Mutating a minibinder against an Erythrobacteraceae DUF1993 protein

The binder covered a largely helical surface on its target, a DUF1993 domain-containing protein from Erythrobacteraceae. On one side, a methionine and a leucine lay among charged side chains. On the other, a stretch near the C-terminus offered methionine, proline, isoleucine and arginine. All structures and binding effects described here came from prediction, and none was measured.

Target sequence: MNAKDLLVPTQRQMLGTLKGLLAKAAADPRGDALLSARLAEDMHPLSVQVRFLCNMVGEAMARIAGIEFTSSEDDPATIAAAQARVDETLMQLAEWENFKFVADDAAIELAIPNGMTFDMTAAEYVRDWSVPQFYFHTMAAYSILRKEGIEVGKADFVPYMMRYIRAPAS

Starting binder, 79 residues: MMDEENYEKIKERNAGDYAVIVYRARKVKNLYGLELIDIKTGIPSVVYALEFTDEDEAIDTLERLVAVIEAGLFSPGAL

Backbone model:
């Protein structure tokens, strides 16, 4: 499995998971106040988890498909805005996945905001950084909502498993 | 429920307590969604925001979910 074949399905699956989580949050009477909920005082709230997840799509595609992307610094202020951002990101992914991806052994520079820089291949970047970061922040969003009493379980985290459901025997 | 300005409903089936709906994105070619919605409330009671790039796959998944629900075999809590 090459880097593209791991990255793109993972991005689509986890954005789909986030979309479902936000739909349940939107149905809750607390409304947009859920965007400020967090697992711990020193952990990012739901609004930032959404920003990170949406930004990570373009950040990865900039590195391995050569698209131009500027990460947003704005957090969604409403659940409707968060939902719109996830939808926009899914639409962008559908376009970007048709671009030419770099070879798996292509050099990738990962510079993070605190000044550290990591030298990786494209395959290492996807496997060891980008994909784990998707799961980390998606799980954070899930866990925030679960802690707040929203009815979510494993089926909400892996909704794409329904793609493989077997029809009952006739 | 998906935003009607950005999504077009392609197919809807009722099964048990659910409406199973396939949507198509209006702005992007070949992007489809599938959702389950509680019929009585119209609110997602079990939401499967599933994204497809093939319309036939989305519709086939809807049909298989409907068949499982109608057979009384749908148990997402067992995951």
């Amino acid at each position: 499995m090459n880097a593209k074949d791991l990255l793109v399905p993972t991005q689509r699956q986890m954005l789909g998971t986030l979309k479902g989580l936000l739909a349940k949050a939107a149905a809750d009477p607390r409304g947009d106040a859920l965007l400020s909920a967090r697992l711990a005082e020193d952990m990012h709230p739901l609004s930032v988890q959404v920003r990170f997840l949406c930004n990570m799509v373009g950040e990865a595609m900039a590195r391995i498909a050569g698209i131009e992307f500027t990460s947003s610094e704005d957090d969604p202020a409403t659940i409707a805005a968060a939902q719109a951002r996830v939808d926009e990101t899914l639409m962008q992914l559908a376009e970007w996945e048709n671009f030419k991806f770099v070879a798996d052994d292509a050099a990738i520079e990962l510079a993070i905001p605190n000044g550290m820089t990591f030298d990786m291949t494209a395959a290492e970047y996807v496997r060891d950084w980008s994909v784990p970061q998707f799961y980390f922040h998606t799980m954070a969003a899930y866990s925030i909502l679960r802690k707040e009493g929203i009815e979510v379980g494993k089926a909400d985290f892996v909704p794409y498993m329904m793609r493989y459901i077997r029809a009952p025997a006739s | 429920m998906m935003d009607e300005e950005n999504y077009e409903k392609i197919k809807e089936r009722n099964a048990g307590d659910y409406a199973v709906i396939v949507y198509r994105a209006r702005k992007v070619k070949n992007l489809y969604g599938l959702e389950l919605i509680d019929i009585k409330t119209g609110i997602p009671s079990v939401v499967y925001a599933l994204e497809f790039t093939d319309e036939d796959e989305a519709i086939d998944t809807l049909e298989r979910l409907v068949a499982v629900i109608e057979a009384g075999l749908f148990s997402p809590g067992a995951l």

p.Met2Phe with p.Val28Ser: probable large impairment of binding relative to the starting design. Binder Met2 and Val28, both in loops, had rested against target Lys19 and Met91, respectively. The mutant could not be placed reliably on the target. A rigid ring may have fitted poorly beside the lysine, or serine may have been too small and polar for the methionine, but the effects could not be separated. Neither mutation was kept.

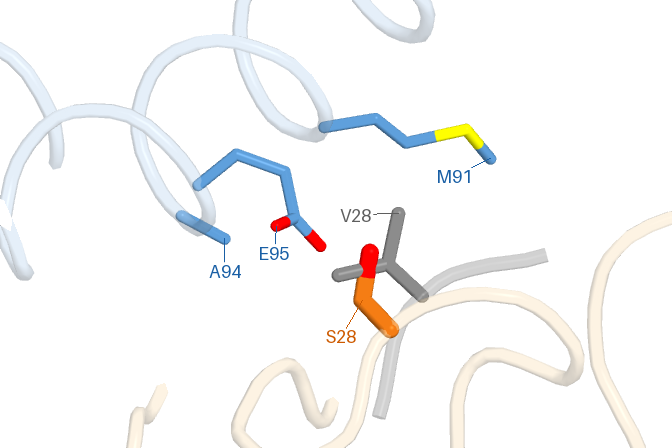
p.Val28Ser near target Met91, Ala94 and Glu95, with the old side chain in gray, the new one in orange and target residues in blue. These views use one predicted model apiece and draw its polar contacts as dashes; the description keeps to bonds found in a majority of the models.

When p.Phe74Glu was introduced into the starting design, predicted binding weakened. Binder Phe74 had reached from a loop to target Met162, and the mutant had no dependable binding geometry. A carboxylate was plausibly a poor neighbour for that nonpolar side chain, and the mutation was dropped.

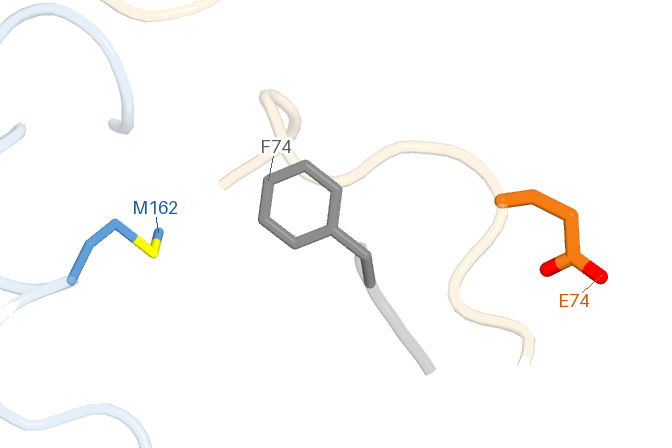
p.Phe74Glu near target Met162, with the mutant overlaid on the earlier pose.

The p.Asn6Tyr mutant's predicted affinity was higher than that of the starting design. In its loop, binder Asn6 had contacted only target Met91. Tyrosine lay against target Asp87, Glu88 and Met91 and hydrogen-bonded to Glu88, while binder Val28 gained contact with target Glu95. A broad ring tipped with a hydroxyl seemed well suited to a helix that mixes methionine with acids. This became the best design so far.

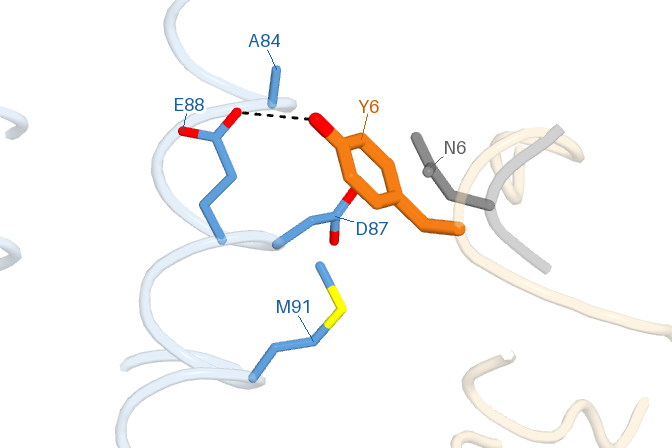
p.Asn6Tyr beside target Ala84, Asp87, Glu88 and Met91.

p.Ile43Asn: probable impairment of binding. In the best design so far, binder loop residue Ile43 had no consistent partner, whereas asparagine touched target Ala27. Binder Ser45 gained a backbone hydrogen bond to target Lys24, but binder Phe74 lost target Met162. These mixed changes did not clearly explain the result, and isoleucine stayed.

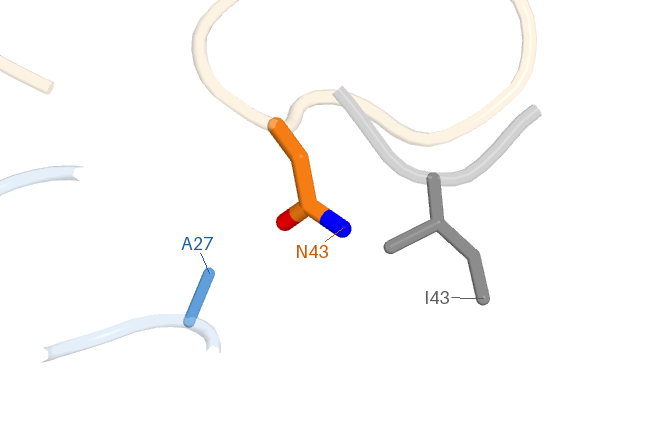
p.Ile43Asn near target Ala27, with the earlier binder overlaid on the new pose.

When p.Val28Leu and p.Pro76Tyr were introduced into the best design so far, modelled binding weakened. Binder Val28 had touched target Met91, Ala94 and Glu95, but leucine retained only Met91. In the binder's last loop, Pro76 had grazed target Ala155 and Met162, while tyrosine lay against target Ala155 and Asp156 and hydrogen-bonded to Lys24 and Asp156. A poorer fit of leucine against the helix may have outweighed those additions, though either mutation could have been responsible. Both were dropped.

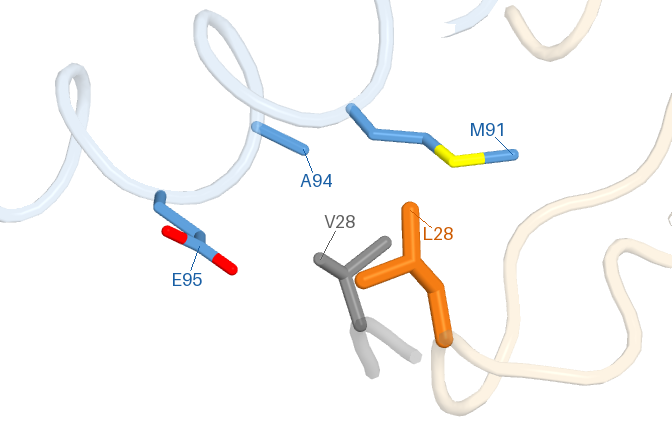
p.Val28Leu beside target Met91, Ala94 and Glu95.

The mutant carrying p.Leu65Phe and p.Leu73Ala had a far lower computed affinity than the best design so far. Leu65, on the binder's helix, had spanned target Met162 and Ile165, whereas phenylalanine reached only Met162. Binder loop position 73 exchanged a faint contact with target Pro168 for one with Ile165. Gains elsewhere, including a hydrogen bond from binder Tyr48 to the backbone of target Arg163, did not compensate. The flat ring may have fitted badly, or alanine may have loosened the loop. Neither was retained.

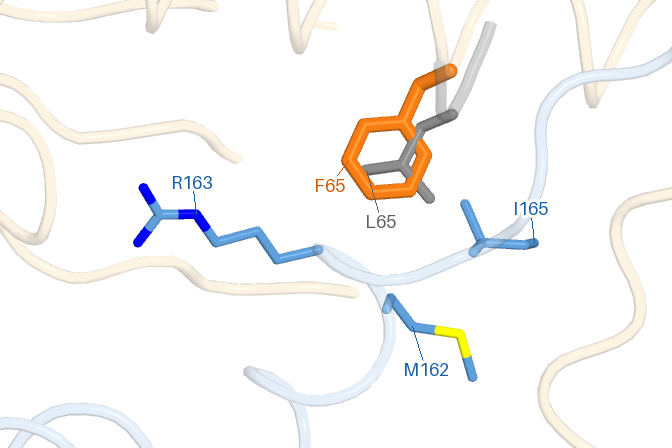
p.Leu65Phe beside target Met162, Arg163 and Ile165.

p.Glu57Lys: probably a wash for predicted binding. Glu57, on the binder's helix, had formed a salt bridge with target Arg163, and lysine found no lasting partner. Meanwhile, binder Tyr48 gained contact with target Met162, and binder Glu51 with target Tyr160. Either the bridge contributed little, as is common for solvent-exposed ion pairs, or the new contacts offset its loss. Glutamate stayed.

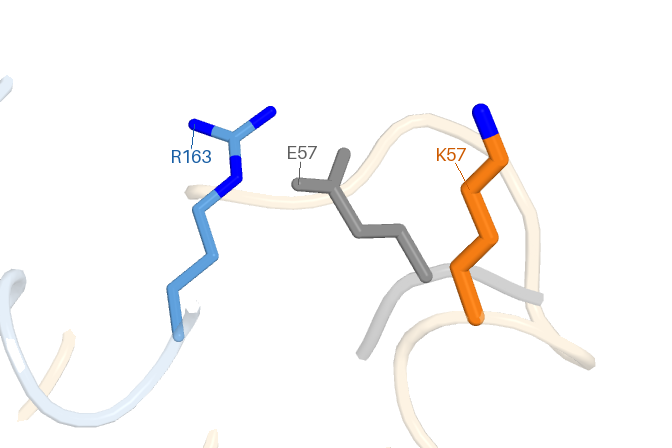
p.Glu57Lys near target Arg163.

When p.Tyr6Val and p.Leu50Lys were introduced, predicted binding weakened greatly. Valine removed the ring and hydroxyl that binder Tyr6 had presented to target Asp87, Glu88 and Met91. Leu50, on the binder's fourth strand, had nestled among target Pro159, Tyr160, Met162 and Arg163, so lysine would have brought a positive charge into a largely nonpolar site beside an arginine. Both changes were plausibly harmful, but the mutant gave no trustworthy complex to inspect. It was discarded.

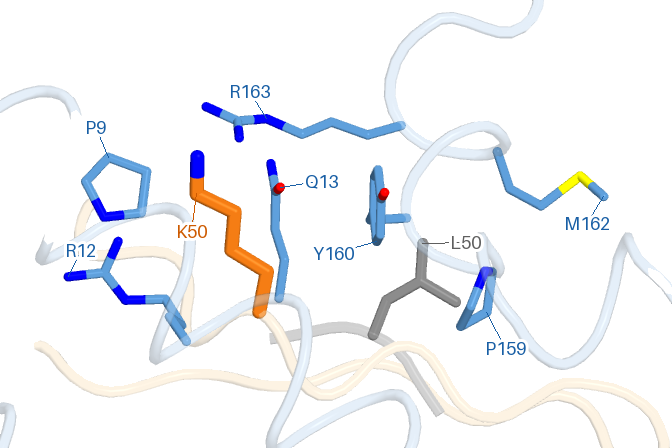
p.Leu50Lys near target Arg12, Pro159, Tyr160, Met162 and Arg163, with the mutant overlaid on the earlier pose.

The p.Arg64Leu mutant's modelled affinity was lower than that of the best design so far. From the binder's helix, Arg64 had hydrogen-bonded to the backbone of target Arg163 and Ile165 and leaned on Ala167. Leucine kept only the Ala167 contact, and binder Leu65 lost target Ile165. The target's backbone here apparently favored a long hydrogen-bond donor, a role leucine cannot fill. Arginine stayed.

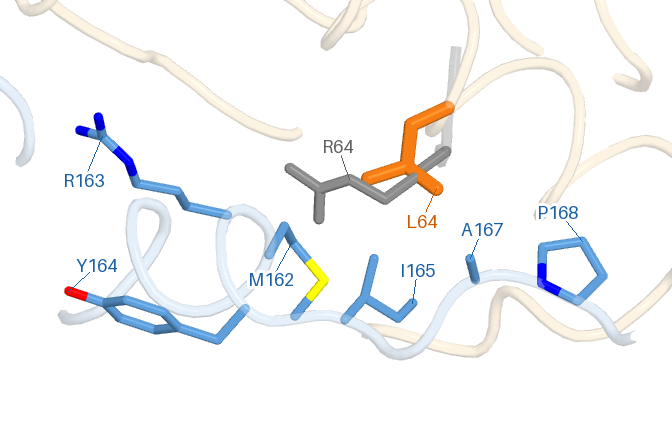
p.Arg64Leu beside target Arg163, Ile165, Ala167 and their neighbours.

p.Tyr7Trp: probable improvement in predicted binding. Tyr7, on the binder's first strand, had touched and hydrogen-bonded to target Asp87. Tryptophan preserved these interactions and also reached target Lys19 and Met91. The larger indole probably covered more nonpolar surface while its NH still served the acid. Binder Phe74 lost target Met162, suggesting that this contact was dispensable. The mutant, carrying Tyr6 and Trp7, became the best design so far.

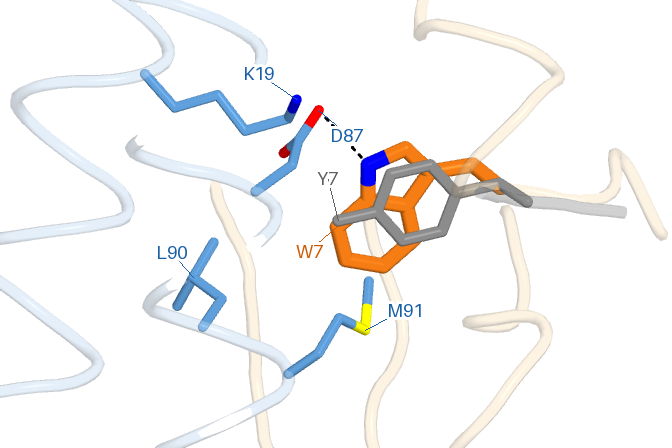
p.Tyr7Trp among target Lys19, Asp87, Leu90 and Met91.

When p.Asp3Glu was introduced into that design, computed binding weakened sharply. Binder loop residue Asp3 had sat near the like charge of target Asp87, and glutamate made no persistent contact. Binder Tyr48 gained target Ala155, and binder Leu50 gained target Pro159 and Met162. These apparently helpful changes did not explain the loss. Aspartate stayed.

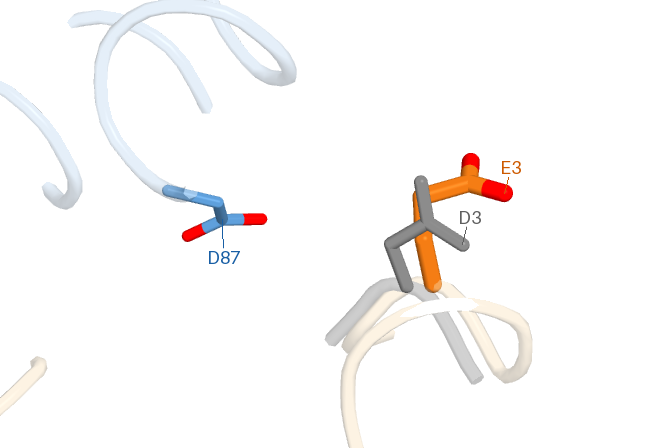
p.Asp3Glu near target Asp87.

The p.Met2Leu mutant's expected affinity was lower than that of the best design so far. Both side chains rested on target Lys19, but with leucine, binder Trp7 lost that lysine and binder Leu79 lost target Lys154. Added contacts along the binder's fourth strand, and separation of binder Asp3 from target Asp87, did not make up the difference. Flexible, unbranched methionine may have shared the lysine more easily with tryptophan, and it was retained.

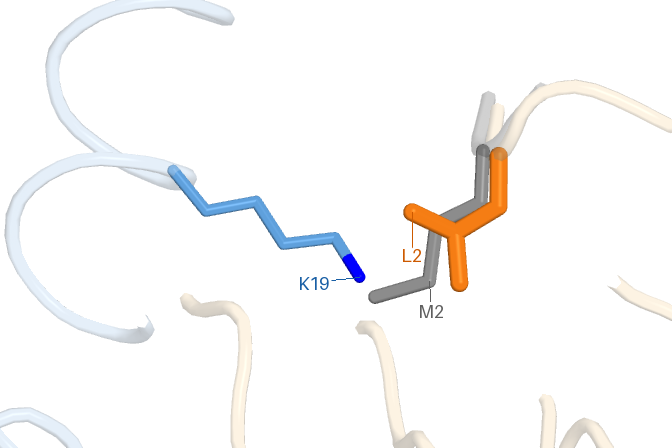
p.Met2Leu beside target Lys19.

p.Ala49Gly with p.Leu73Tyr: probable large impairment of binding. Ala49, on the binder's fourth strand, had brushed target Gly16, and glycine only skimmed target Gly16, Thr17, Lys19 and Gly20. Tyrosine at binder position 73 made firmer contact with target Pro168. Binder Phe74 regained target Met162, while binder Ala25 lost target Met91. The contacts did not account for so large a drop, though glycine's flexibility could have destabilized the strand. Both mutations were dropped.

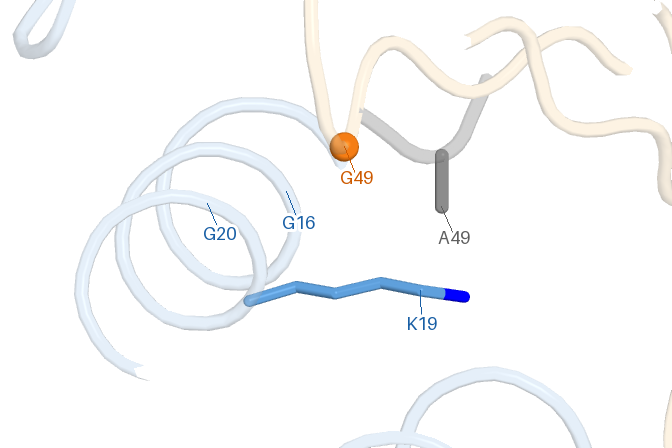
p.Ala49Gly near target Gly16, Lys19 and Gly20, with the earlier binder overlaid on the new pose.

When p.Leu79Asn was introduced, predicted binding weakened. The binder's terminal Leu79 had lain against target Lys154 and Ala155 and made a backbone hydrogen bond to Lys154. Asparagine made only glancing contact with target Arg146, Gly153 and Lys154. The nonpolar side chain had probably held the tail where its backbone could bond, and leucine stayed.

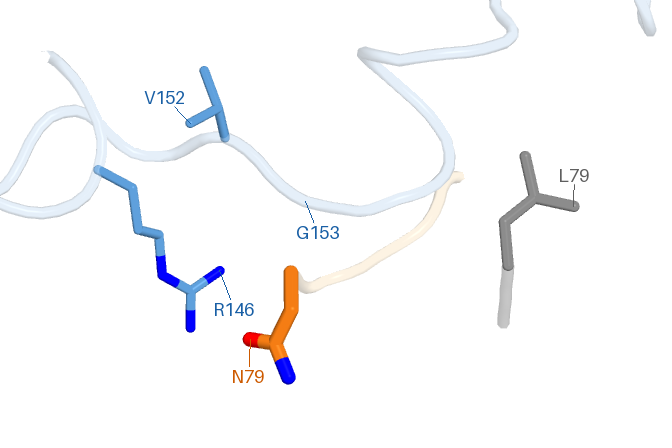
p.Leu79Asn near target Arg146, Val152 and Gly153, with the earlier binder overlaid on the new pose.

The p.Lys27Leu mutant's computed affinity was lower than that of the best design so far. Binder loop residue Lys27 had only grazed target Glu95, whereas leucine settled against target Met91, and binder Tyr48 gained target Gly20. The added contacts did not explain the decline, although removing a positive charge near an acidic helix may have mattered. Lysine stayed.

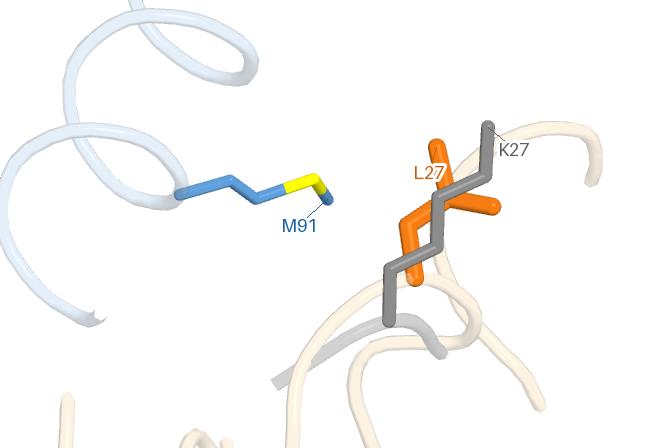
p.Lys27Leu beside target Met91.

p.Ala49Ile with p.Glu51Ile: probable improvement in predicted binding. On the binder's fourth strand, Ile49 covered target Lys19 and Gly20, where alanine had scarcely reached Gly16. Binder Ile51 gave up glutamate's salt bridge with target Arg12 but still lay against that arginine and added target Leu90. Binder Leu31 and Val46 gained target Ala94 and Ala23, respectively, and binder Val47 made a backbone hydrogen bond to target Lys24. Binder Ala25 lost target Met91, and binder Leu79 lost target Lys154. Isoleucine is nonpolar and favors strands, so the pair may have steadied this one and seated it more closely, though neither could be credited alone. Both were kept.

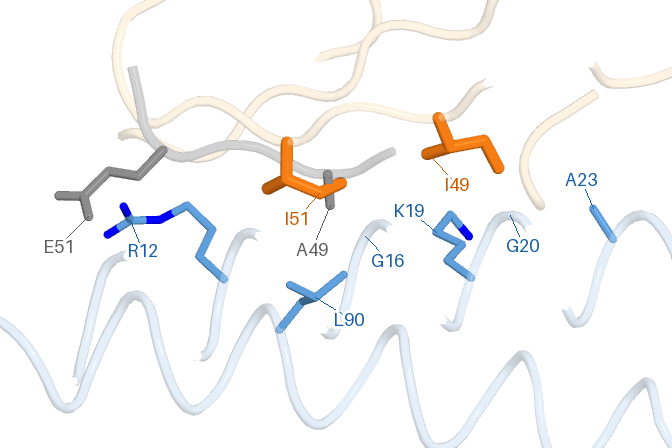
p.Ala49Ile and p.Glu51Ile near target Arg12, Lys19, Gly20 and Leu90, with the earlier binder overlaid on the new pose.

The best design overall carried p.Asn6Tyr, p.Tyr7Trp, p.Ala49Ile and p.Glu51Ile. It was predicted to bind far better than the starting design, with a confidently modelled interface.

Final binder: MMDEEYWEKIKERNAGDYAVIVYRARKVKNLYGLELIDIKTGIPSVVYILIFTDEDEAIDTLERLVAVIEAGLFSPGAL

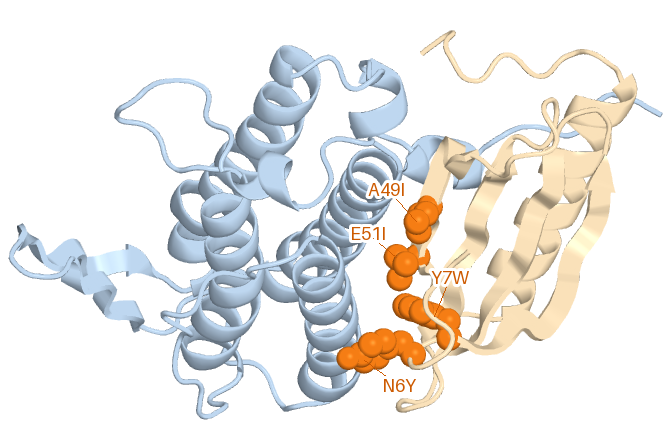
The final complex, with the target in pale blue, the binder in pale orange and side chains that differ from the start as orange spheres.

The predictions favored large aromatics able to donate hydrogen bonds at binder positions 6 and 7, with tyrosine facing target Glu88, tryptophan facing Asp87 and both covering Met91. Along the binder's fourth strand they favored branched nonpolar residues: Ile49 over target Lys19 and Gly20, Leu50 against target Pro159, Tyr160, Met162 and Arg163, and Ile51 between target Arg12 and Leu90. They also favored binder Arg64 for bonding to the target's backbone, flexible Met2 beside target Lys19 and nonpolar Leu79 at the tail. The case for binder Val28, Leu50 and Leu65, like that for each isoleucine, rested on paired mutations. The salt bridges from binder positions 51 and 57 appeared expendable.

The predictions argued against replacing binder Ile43, Phe74 or Leu79 with the polar residues tried, or binder Lys27 with leucine, and less certainly against glycine or lysine in the fourth strand. Even conservative changes at binder positions 2 and 3 were costly, and extra contacts alone were no assurance of better predicted binding.